# Mutating an antibody Fv against a DUF4404 protein

The target was a DUF4404 family protein from Chloroflexota.

Target sequence: MDDKHLDSLLEKVHAELQSVDRVDDEERKLLLDLEQDIQDLLDRAGKTPSILERMQRAVERFEVKYPTLTKLLSEVSAVLSNAGI

Starting Fv, numbered sequentially along each chain: VH: QVQLQESGPGLVKPSETLSLTCTVSGGSGLLAYWSWIRQPPGKGLEWIGYIDYRERTYYNPSLKSRVTISVDTAKNQFSLNLNSVTAADTAVYYCARQDHWLKLRVKVFLGMDVWGQGTPVTVSS VL: DIVMTQSPLSLPVTPGEPASMSCRSSQSLLVNEYNNSLDWYLQKPGQSPQLLIYLASTRASGVSDRFSGSGSGTNFTLKISRVEAEDVGVYYCMQDLNNQATFGPGTKVDIK

A model of the two together, with the target as the first chain:
């Protein structure tokens, strides 16, 4: 089911965020906002209108430094887009 | 590799405030929790509290009225203030790090995997 | 508040033989259907504590497979399959359910 797949992706994103290190203040804020988005989605709280924009910014910012994280974010974005966000 | 080092005065007078700092080096992880623990001479470990990556604090209820934990992310440091100390607060003080994961949508802690060396503090007149 | 107890408080051991110690909590430490919020730490003489086991049964990185943790709910066990001299020290269990941590009183392991 798509819900179980999305939950698995979100938990993997959280695990990748645990390993992030050596980021500047703007990067830190972006990633902590994404962590809040992950928690909100796992709690089935309402959707955040800017979540796809934040994920896009993170992919562009980190695709070289943290490629596993950005691959997972692209997969989450695809799932959310297919659900009509 | 993450390393932690406690610093602060080794001697504090009764009724004063004990202030300690833990310096984090070697990278710290974005979502880590930072803890203070103490051990009185010849006794067991006592958890004091921790601070999370959003700077929320969680304290041992027996110490809550006297304890403050804070973080300075620009300096990679977190600190302990313990007010109104007595001889009972004499101990070795440790700082530690722990991570967490989400499993089945619930937070699970992964243990305090990095500890400082400990700093002895004596409360005496 | 969750009370943690350990037994025995003192455990004399012989190198080469197995050892076992227990930890009990006043409330269930089950976080979800499978995970218990219970750690084991070793404090060797003159050293800082070191993590051995987390989530009741998962060995921390670099910890010998001679150590194993088991149990669920309120009863937990740490076993050493074959004791070595460097295993001497105090073993603490700890719970960290609900953003509040509590250490047990410790089991002191010493050579007979």
């Amino acid at each position: 089911m798509d819900d179980k797949h999305l939950d698995s992706l979100l938990e993997k994103v959280h695990a990748e965020l645990q390993s992030v290190d050596r980021v500047d203040d703007e990067e830190r804020k972006l990633l902590l906002d994404l962590e809040q988005d992950i928690q909100d989605l796992l709690d089935r709280a309402g959707k955040t209108p800017s979540i796809l924009e934040r994920m896009q910014r993170a992919v562009e910012r980190f695709e070289v430094k943290y490629p596993t994280l950005t691959k997972l974010l692209s997969e989450v974005s695809a799932v959310l887009s297919n659900a009509g966000i | 590799q993450v390393q932690l080092q406690e610093s602060g005065p080794g001697l504090v007078k009764p009724s004063e405030t004990l202030s300690l700092t833990c310096t984090v080096s070697g990278g710290s992880g974005l979502l880590a929790y930072w803890s203070w623990i103490r051990q009185p001479p010849g006794k067991g470990l006592e958890w004091i509290g921790y601070i999370d990556y959003r700077e929320r604090t969680y304290y041992n209820p027996s110490l809550k009225s006297r304890v403050t934990i804070s973080v300075d992310t620009a300096k990679n440091q977190f600190s302990l203030n313990l007010n109104s100390v007595t001889a009972a607060d004499t101990a070795v003080y440790y700082c530690a790090r722990q991570d967490h994961w989400l499993k089945l949508r619930v937070k699970v802690f992964l243990g305090m995997d990095v500890w400082g060396q400990g700093t002895p503090v004596t409360v005496s007149s | 508040d969750i009370v943690m107890t350990q037994s025995p408080l003192s455990l004399p051991v012989t190198p080469g033989e197995p050892a076992s110690m227990s930890c009990r909590s006043s409330q269930s430490l089950l976080v979800n259907e499978y995970n218990n919020s219970l750690d084991w730490y070793l404090q060797k003489p003159g050293q800082s504590p070191q993590l051995l086991i987390y989530l009741a049964s998962t060995r921390a990185s670099g910890v010998s497979d001679r150590f194993s943790g088991s149990g669920s709910g309120t009863n937990f066990t740490l076993k050493i399959s074959r004791v070595e001299a460097e295993d001497v020290g105090v073993y603490y269990c700890m719970q960290d359910l609900n953003n509040q941590a509590t250490f047990g009183p410790g089991t002191k392991v010493d050579i007979k």

Nothing was tested at the bench; all structures and binding effects are a model's predictions.

## Step 1: Heavy L30Q and L102F

Heavy Leu30, in CDR-H1, nestled among target Leu17, Arg28, Leu31 and Leu32, while heavy Leu102, in CDR-H3, lay against target His14. With L30Q and L102F, predicted affinity fell sharply, and the starting design remained the running best. The variant could not be placed reliably. A polar glutamine probably suited the leucine-rich patch poorly, though the phenylalanine may also have hurt.

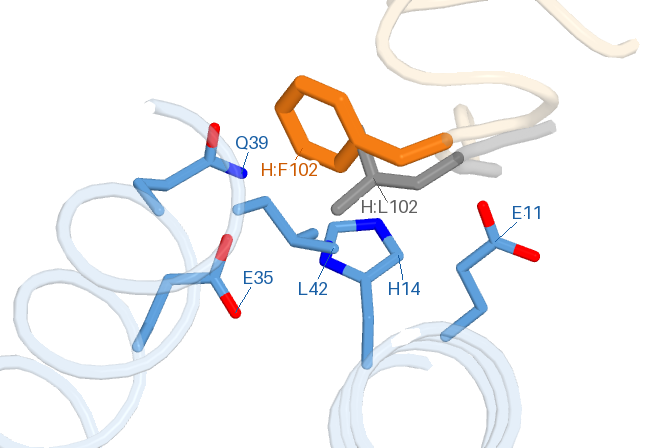
Heavy L102F overlaid on the earlier pose, with the old side chain gray, the new one orange, and target residues including Glu11, His14 and Leu42 blue. Each close-up shows one of several predicted models, with close polar atoms joined by dashes; the description keeps to bonds found in a majority of the models.

## Step 2: Heavy S28T and L30I

Heavy Ser28, whose backbone hydrogen-bonded to target Asp21, became threonine, and heavy Leu30, on the leucine patch, became isoleucine. Predicted binding was essentially unchanged, and neither mutation was kept. The threonine only grazed target Asp21, and the isoleucine rested on target Val20 and Leu31. The patch seemed to accept another hydrophobic shape.

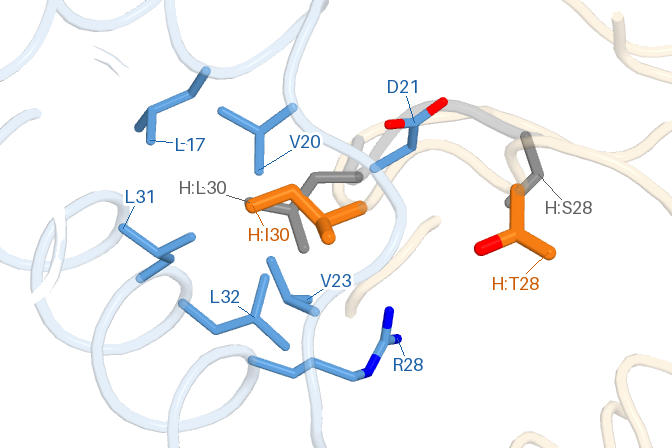
Heavy S28T and L30I beside target Val20, Asp21 and Leu31.

## Step 3: Heavy Y53W, L102A and L104R

Heavy Tyr53, in CDR-H2, leaned on target Glu35, heavy Leu102 met target His14, and the backbone of heavy Leu104 hydrogen-bonded to target Glu11. Mutating all three gave a design that ranked far lower and was dropped. No dependable structure emerged, so the bulkier ring, shortened side chain and added charge could not be judged separately.

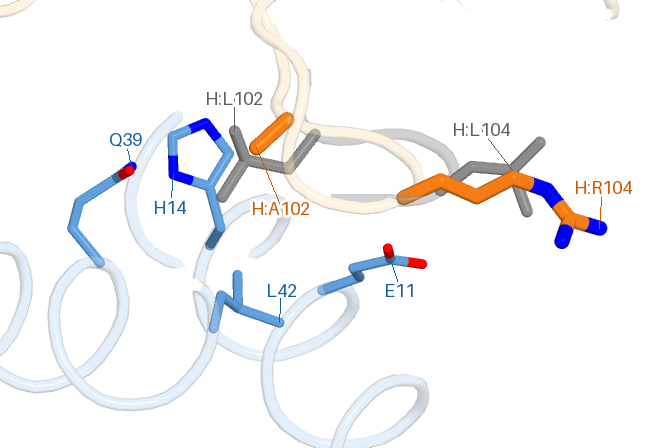
Heavy L102A and L104R overlaid on the earlier pose, near target Glu11, His14 and Leu42.

## Step 4: Heavy L30A and L104V

These mutations trimmed heavy Leu30, on the target's leucine patch, and heavy Leu104, beside target Glu11. The variant was predicted to bind much more weakly and was discarded. Its placement was uncertain, but alanine was probably too short to cover the patch. An effect of the valine could not be excluded.

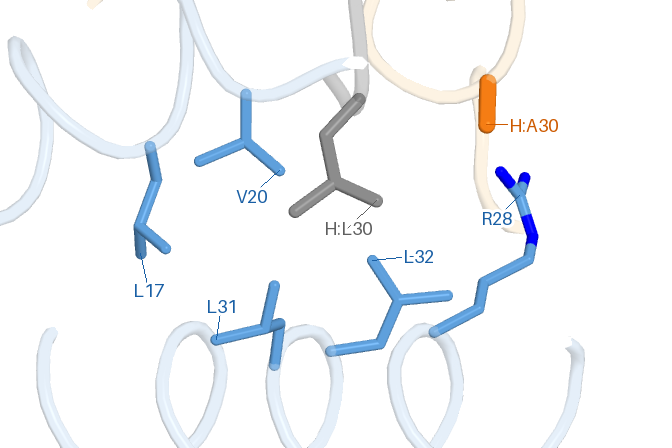
Heavy L30A overlaid on the earlier pose, among target Leu17, Leu31 and Leu32.

## Step 5: Heavy L31I, R54G and L104R

Heavy Leu31 sat against target His14, Leu17, Gln18 and Glu35. Heavy Arg54 hydrogen-bonded to the backbone of target Leu32, and heavy Leu104 used its own backbone to reach target Glu11. Replacing them greatly reduced predicted binding, so the running best stood. The new contacts were unclear. Isoleucine branches nearer the backbone than leucine, and glycine removes the side chain altogether; either could have disturbed the fit.

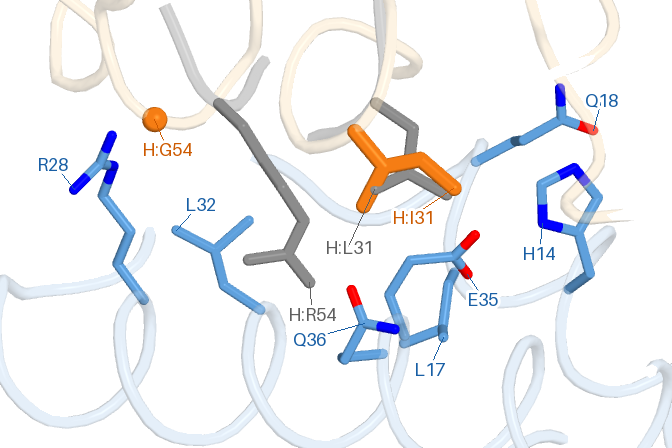
Heavy L31I and R54G with target His14, Gln18, Leu32 and Glu35.

## Step 6: Heavy S28G, L30F and L102I

Heavy Ser28 had its backbone bond to target Asp21, heavy Leu30 occupied the leucine patch, and heavy Leu102 touched target His14. With glycine, phenylalanine and isoleucine in their places, predicted affinity rose, and this became the running best.

Heavy Phe30 lay across target Val20, Arg28, Leu31 and Leu32, heavy Ile102 reached target Glu11 as well as His14, and heavy Gly28 made only glancing contact. Nearby, heavy Tyr53 gained a backbone hydrogen bond to target Arg28 and heavy Arg54 settled against target Leu32, although heavy His100 lost a hydrogen bond to target Gln18. The broad aromatic ring may have covered the patch better, but the gain belonged to the mutations as a group.

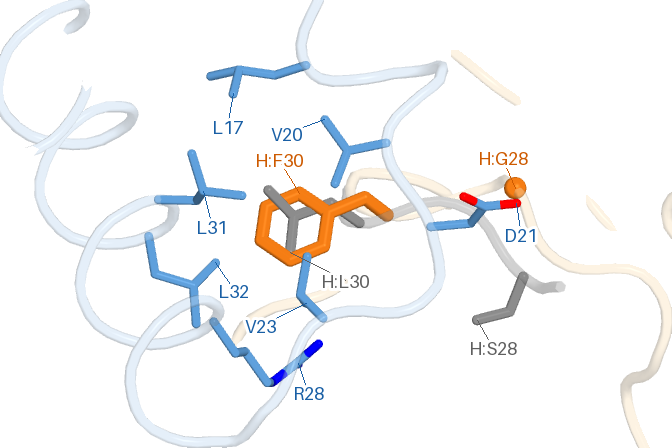
Heavy L30F and S28G with target Val20, Asp21, Arg28 and Leu32.

## Step 7: Heavy G26R, L31Y and Y53K

Heavy Gly26 had no lasting contact, whereas heavy Leu31 and Tyr53 both met target Glu35, the tyrosine with a hydrogen bond. The triple mutant ranked far below the running best and was set aside. It found no convincing binding position. Although lysine could in principle pair with glutamate, losing the ring or crowding heavy position 31 may have outweighed any attraction.

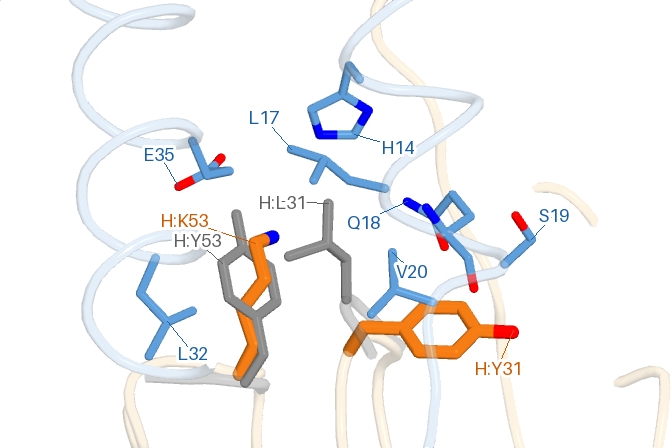
Heavy L31Y and Y53K overlaid on the earlier pose, near target Leu17, Gln18 and Glu35.

## Step 8: Heavy F30L, L31D and R54K

Heavy Phe30 covered the leucine patch, heavy Leu31 adjoined target Leu17 and Glu35, and heavy Arg54 formed a salt bridge with that glutamate. Predicted affinity fell steeply when they were mutated, and nothing was kept. The geometry was unresolved, but the aspartate was a plausible culprit, putting negative charge in a partly hydrophobic site beside another acid.

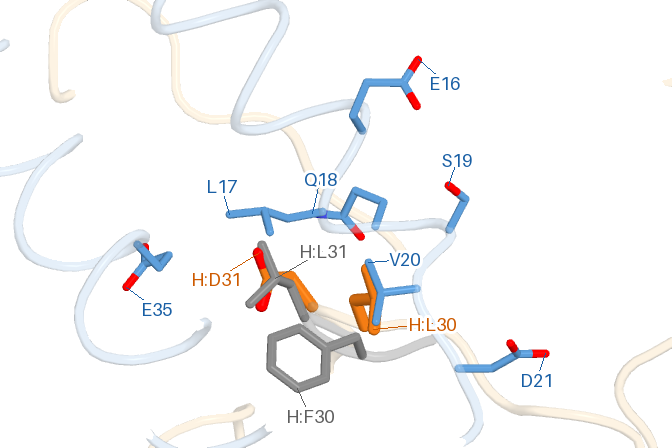
Heavy F30L and L31D overlaid on the earlier pose, near target Leu17, Val20 and Glu35.

## Step 9: Heavy F30Q and L104K

Glutamine replaced heavy Phe30 on the patch, and lysine replaced heavy Leu104, whose backbone bonded to target Glu11. Predicted binding was severely reduced, leaving the running best in place. The modelled complex was too uncertain to interpret. As in step 1, a polar amide probably matched the patch badly, though it again came with a second mutation.

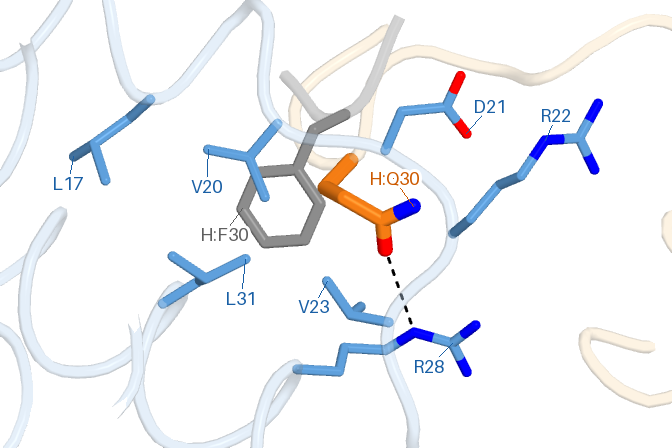
Heavy F30Q with target Leu17, Val20, Arg28 and Leu31.

## Step 10: Heavy L31V and R105E

Heavy Leu31 lay between target His14 and Glu35. Heavy Arg105, in CDR-H3, formed a salt bridge with target Asp7 and hydrogen-bonded to the backbone of target Leu42, close to target Arg44. The variant ranked much lower and was dropped. No trustworthy pose was found. Glutamate might have suited target Arg44, but it would be expected to repel target Asp7, and the shorter valine may have left a gap.

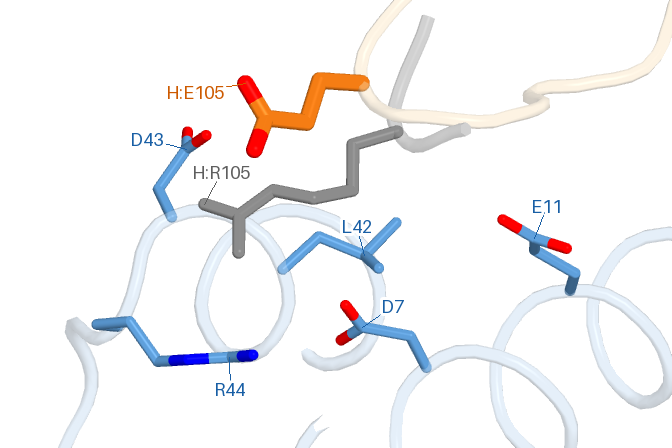
Heavy R105E overlaid on the earlier pose, near target Asp7, Leu42 and Arg44.

## Step 11: Heavy H100T and W101G

In CDR-H3, heavy His100 pressed against target His14 and hydrogen-bonded to it, with its backbone bonding to target Gln18. Heavy Trp101 rested on target Ala15. The design with threonine and glycine was predicted to bind more tightly and became the running best.

Heavy Thr100 hydrogen-bonded to target His14 and Gln18 through both side chain and backbone, while heavy Gly101 merely brushed target His14. Heavy Phe30 and Leu31 gained backbone bonds to target Gln18, and heavy Leu104 lost its bond to target Glu11. Removing bulk may have let CDR-H1 and CDR-H3 close around the glutamine.

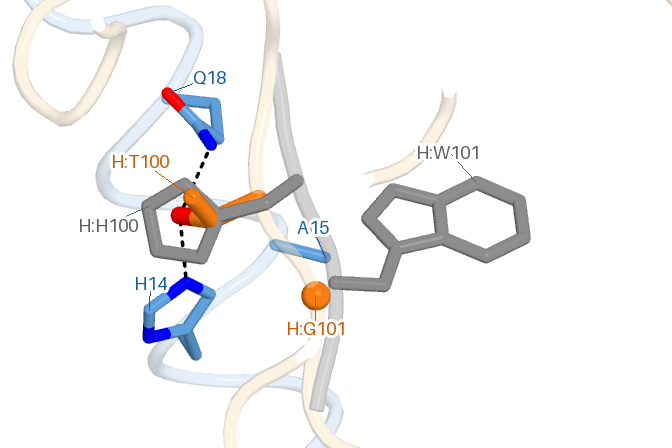
Heavy H100T and W101G with target His14, Ala15 and Gln18.

## Step 12: Heavy Y53F and G101D

Heavy Tyr53 hydrogen-bonded to target Glu35, and heavy Gly101 skimmed target His14. With phenylalanine and aspartate there, predicted affinity fell a long way, and both were rejected. Heavy Phe53 still lay against target Leu32 and Glu35 but lacked the hydroxyl for that bond. Heavy Asp101 added no firm contact, and heavy Phe30 no longer pressed on target Gln18. Both the missing bond and the loss of glycine's flexibility could have mattered.

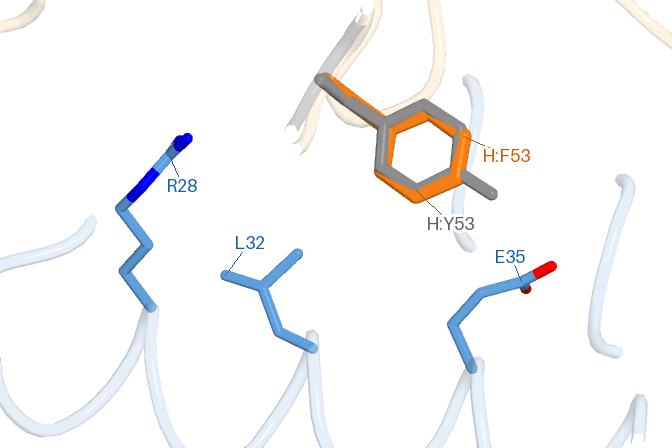
Heavy Y53F with target Arg28, Leu32 and Glu35.

## Step 13: Heavy Y53F, R54S and R105M

Heavy Tyr53 and Arg54 held target Glu35 by a hydrogen bond and a salt bridge, while heavy Arg105 contacted target Asp7 and Leu42. This variant was predicted to bind far more weakly and went no further. Its contacts could not be read with confidence, but removing the hydroxyl and both positive charges probably deprived the target's acids of partners.

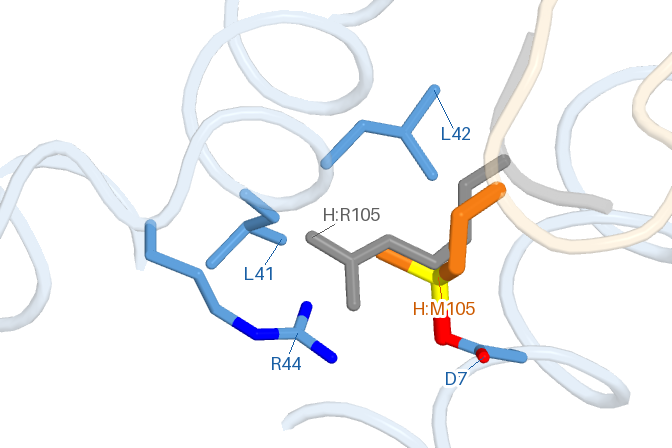
Heavy R105M with target Asp7, Leu42 and Arg44.

## Step 14: Heavy G28S and Y53F

Heavy Gly28, which lightly touched target Gln18 through Asp21, reverted to serine, and heavy Tyr53 again lost the hydroxyl facing target Glu35. The design ranked lower and was not kept. Heavy Ser28 hydrogen-bonded to target Asp21, as did heavy Asp99 to target Gln18. However, target Glu35 lost both the tyrosine's bond and its salt bridge with heavy Arg54, and heavy Gly29 and Phe30 gave up contacts with target Gln18. The new bonds apparently did not repay those losses.

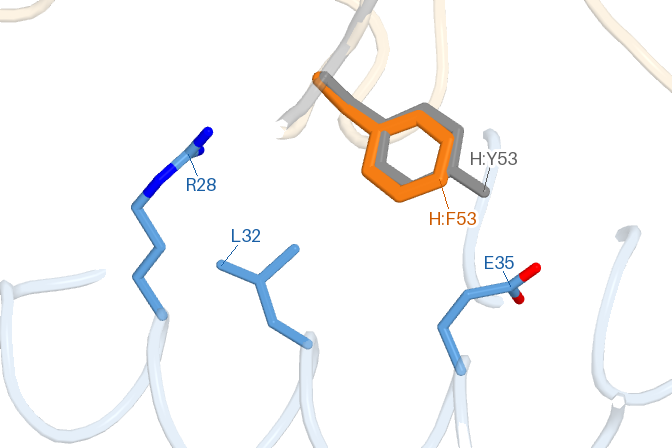
Heavy Y53F beside target Arg28, Leu32 and Glu35.

## Step 15: Heavy G28L, T100Y and G101Y

Large side chains replaced heavy Gly28 and Gly101, which scarcely met the target, and heavy Thr100, which bonded to target His14 and Gln18. Predicted binding was greatly reduced, and the running best held. No clear binding arrangement emerged. The added bulk may have undone the close fit around target Gln18.

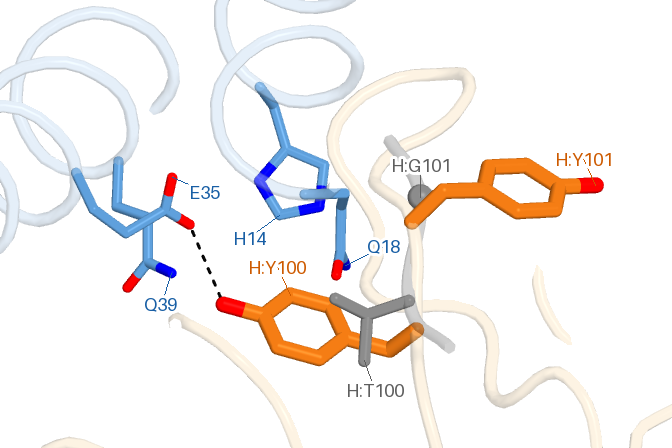
Heavy T100Y and G101Y overlaid on the earlier pose, near target His14 and Gln18.

## Step 16: Heavy G27E and G101E

Heavy Gly27 and Gly101 made faint contact with target Asp21 and His14, respectively. Predicted affinity fell when both became glutamate, so the glycines stayed. Heavy Glu27 sat against target Asp21, bringing like charges together, while heavy Glu101 gained nothing firm and heavy Phe30 stopped leaning on target Gln18. Repulsion was a likely contributor, and, as in step 12, an acid at heavy position 101 accompanied a loss.

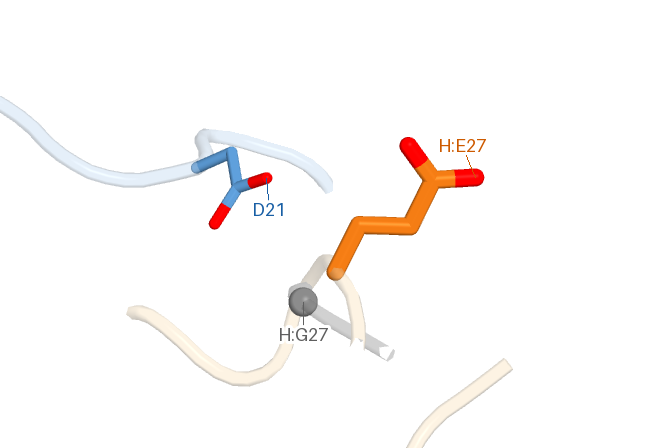
Heavy G27E beside target Asp21.

## Step 17: Heavy F30L and T100S

Heavy Phe30 spanned target Leu17, Gln18, Val20, Arg28, Leu31 and Leu32, and heavy Thr100 bonded to target His14 and Gln18. With these smaller replacements the design ranked lower and was passed over. Heavy Leu30 no longer reached target Gln18 or Arg28, and its backbone bond shifted to target Val20. Target Gln18 also lost the side-chain bond from heavy position 100 and the backbone bond from heavy Leu31. A looser hold on the glutamine was a plausible cause.

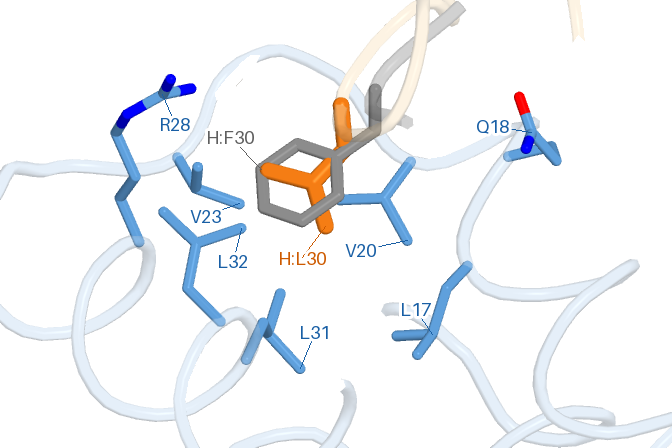
Heavy F30L with target Gln18, Val20, Arg28 and Leu32.

## Step 18: Heavy A32S and L104R

Heavy Ala32, in CDR-H1, just reached target Gln18, and heavy Leu104 now only grazed target Glu11. Serine and arginine improved predicted binding, making this the running best.

Heavy Ser32 hydrogen-bonded to target Gln18 through its hydroxyl and backbone, whereas heavy Arg104 had no persistent contact. The serine offered the more direct explanation, although the arginine could have attracted the target's acids from a distance. Its presence here also suggested that the other mutations drove the losses in steps 3 and 5.

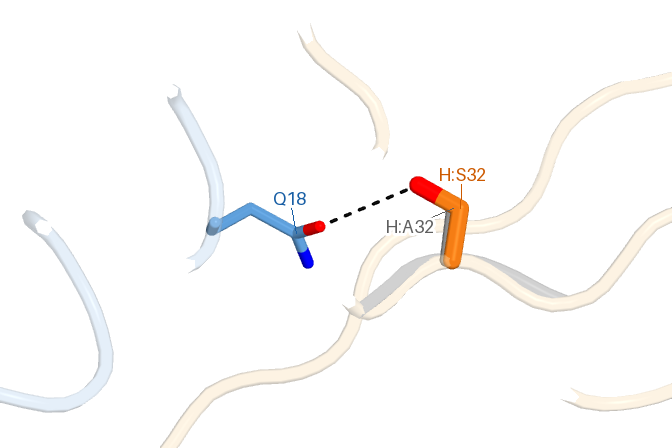
Heavy A32S beside target Gln18.

## What the predictions favored

The step 18 design was the best overall and ranked far higher than the start. It carried heavy S28G, L30F, A32S, H100T, W101G, L102I and L104R, with the light chain unchanged, and its interface was modelled with confidence.

Final sequence: VH: QVQLQESGPGLVKPSETLSLTCTVSGGGGFLSYWSWIRQPPGKGLEWIGYIDYRERTYYNPSLKSRVTISVDTAKNQFSLNLNSVTAADTAVYYCARQDTGIKRRVKVFLGMDVWGQGTPVTVSS VL: DIVMTQSPLSLPVTPGEPASMSCRSSQSLLVNEYNNSLDWYLQKPGQSPQLLIYLASTRASGVSDRFSGSGSGTNFTLKISRVEAEDVGVYYCMQDLNNQATFGPGTKVDIK

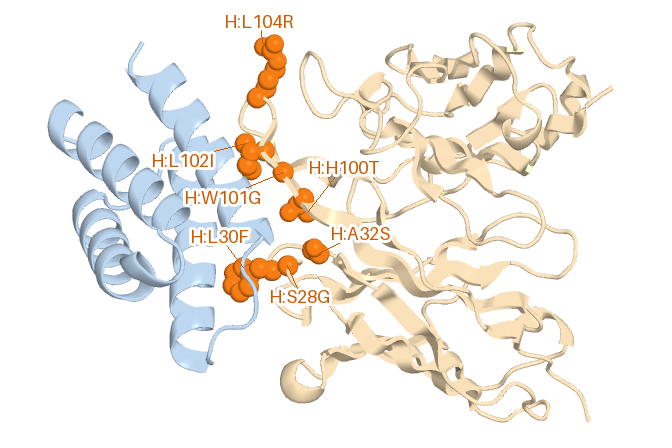
The final complex, with the target pale blue, the binder pale orange and the mutated side chains as orange spheres.

Because mutations always came in groups, preferences at single positions are inferences. The predictions favored a sizeable hydrophobic residue, preferably phenylalanine, at heavy position 30 over the target's leucine patch, with heavy Leu31 beside it. Around target His14 and Gln18, they favored small hydrogen-bonding residues, heavy Ser32 and Thr100, with glycines at heavy 28 and 101 leaving room. Heavy Ile102 supplied a nonpolar surface against target Glu11, His14 and Leu42. The target's acids were best served by heavy Tyr53 and Arg54 at target Glu35, and by heavy Arg105 at target Asp7.

The predictions argued against polar or tiny residues at heavy 30, replacing heavy Leu31, bulky rings at heavy 100 and 101, acids at heavy 27, 101 or 105, and removing the hydroxyl and positive charge that partnered target Glu35.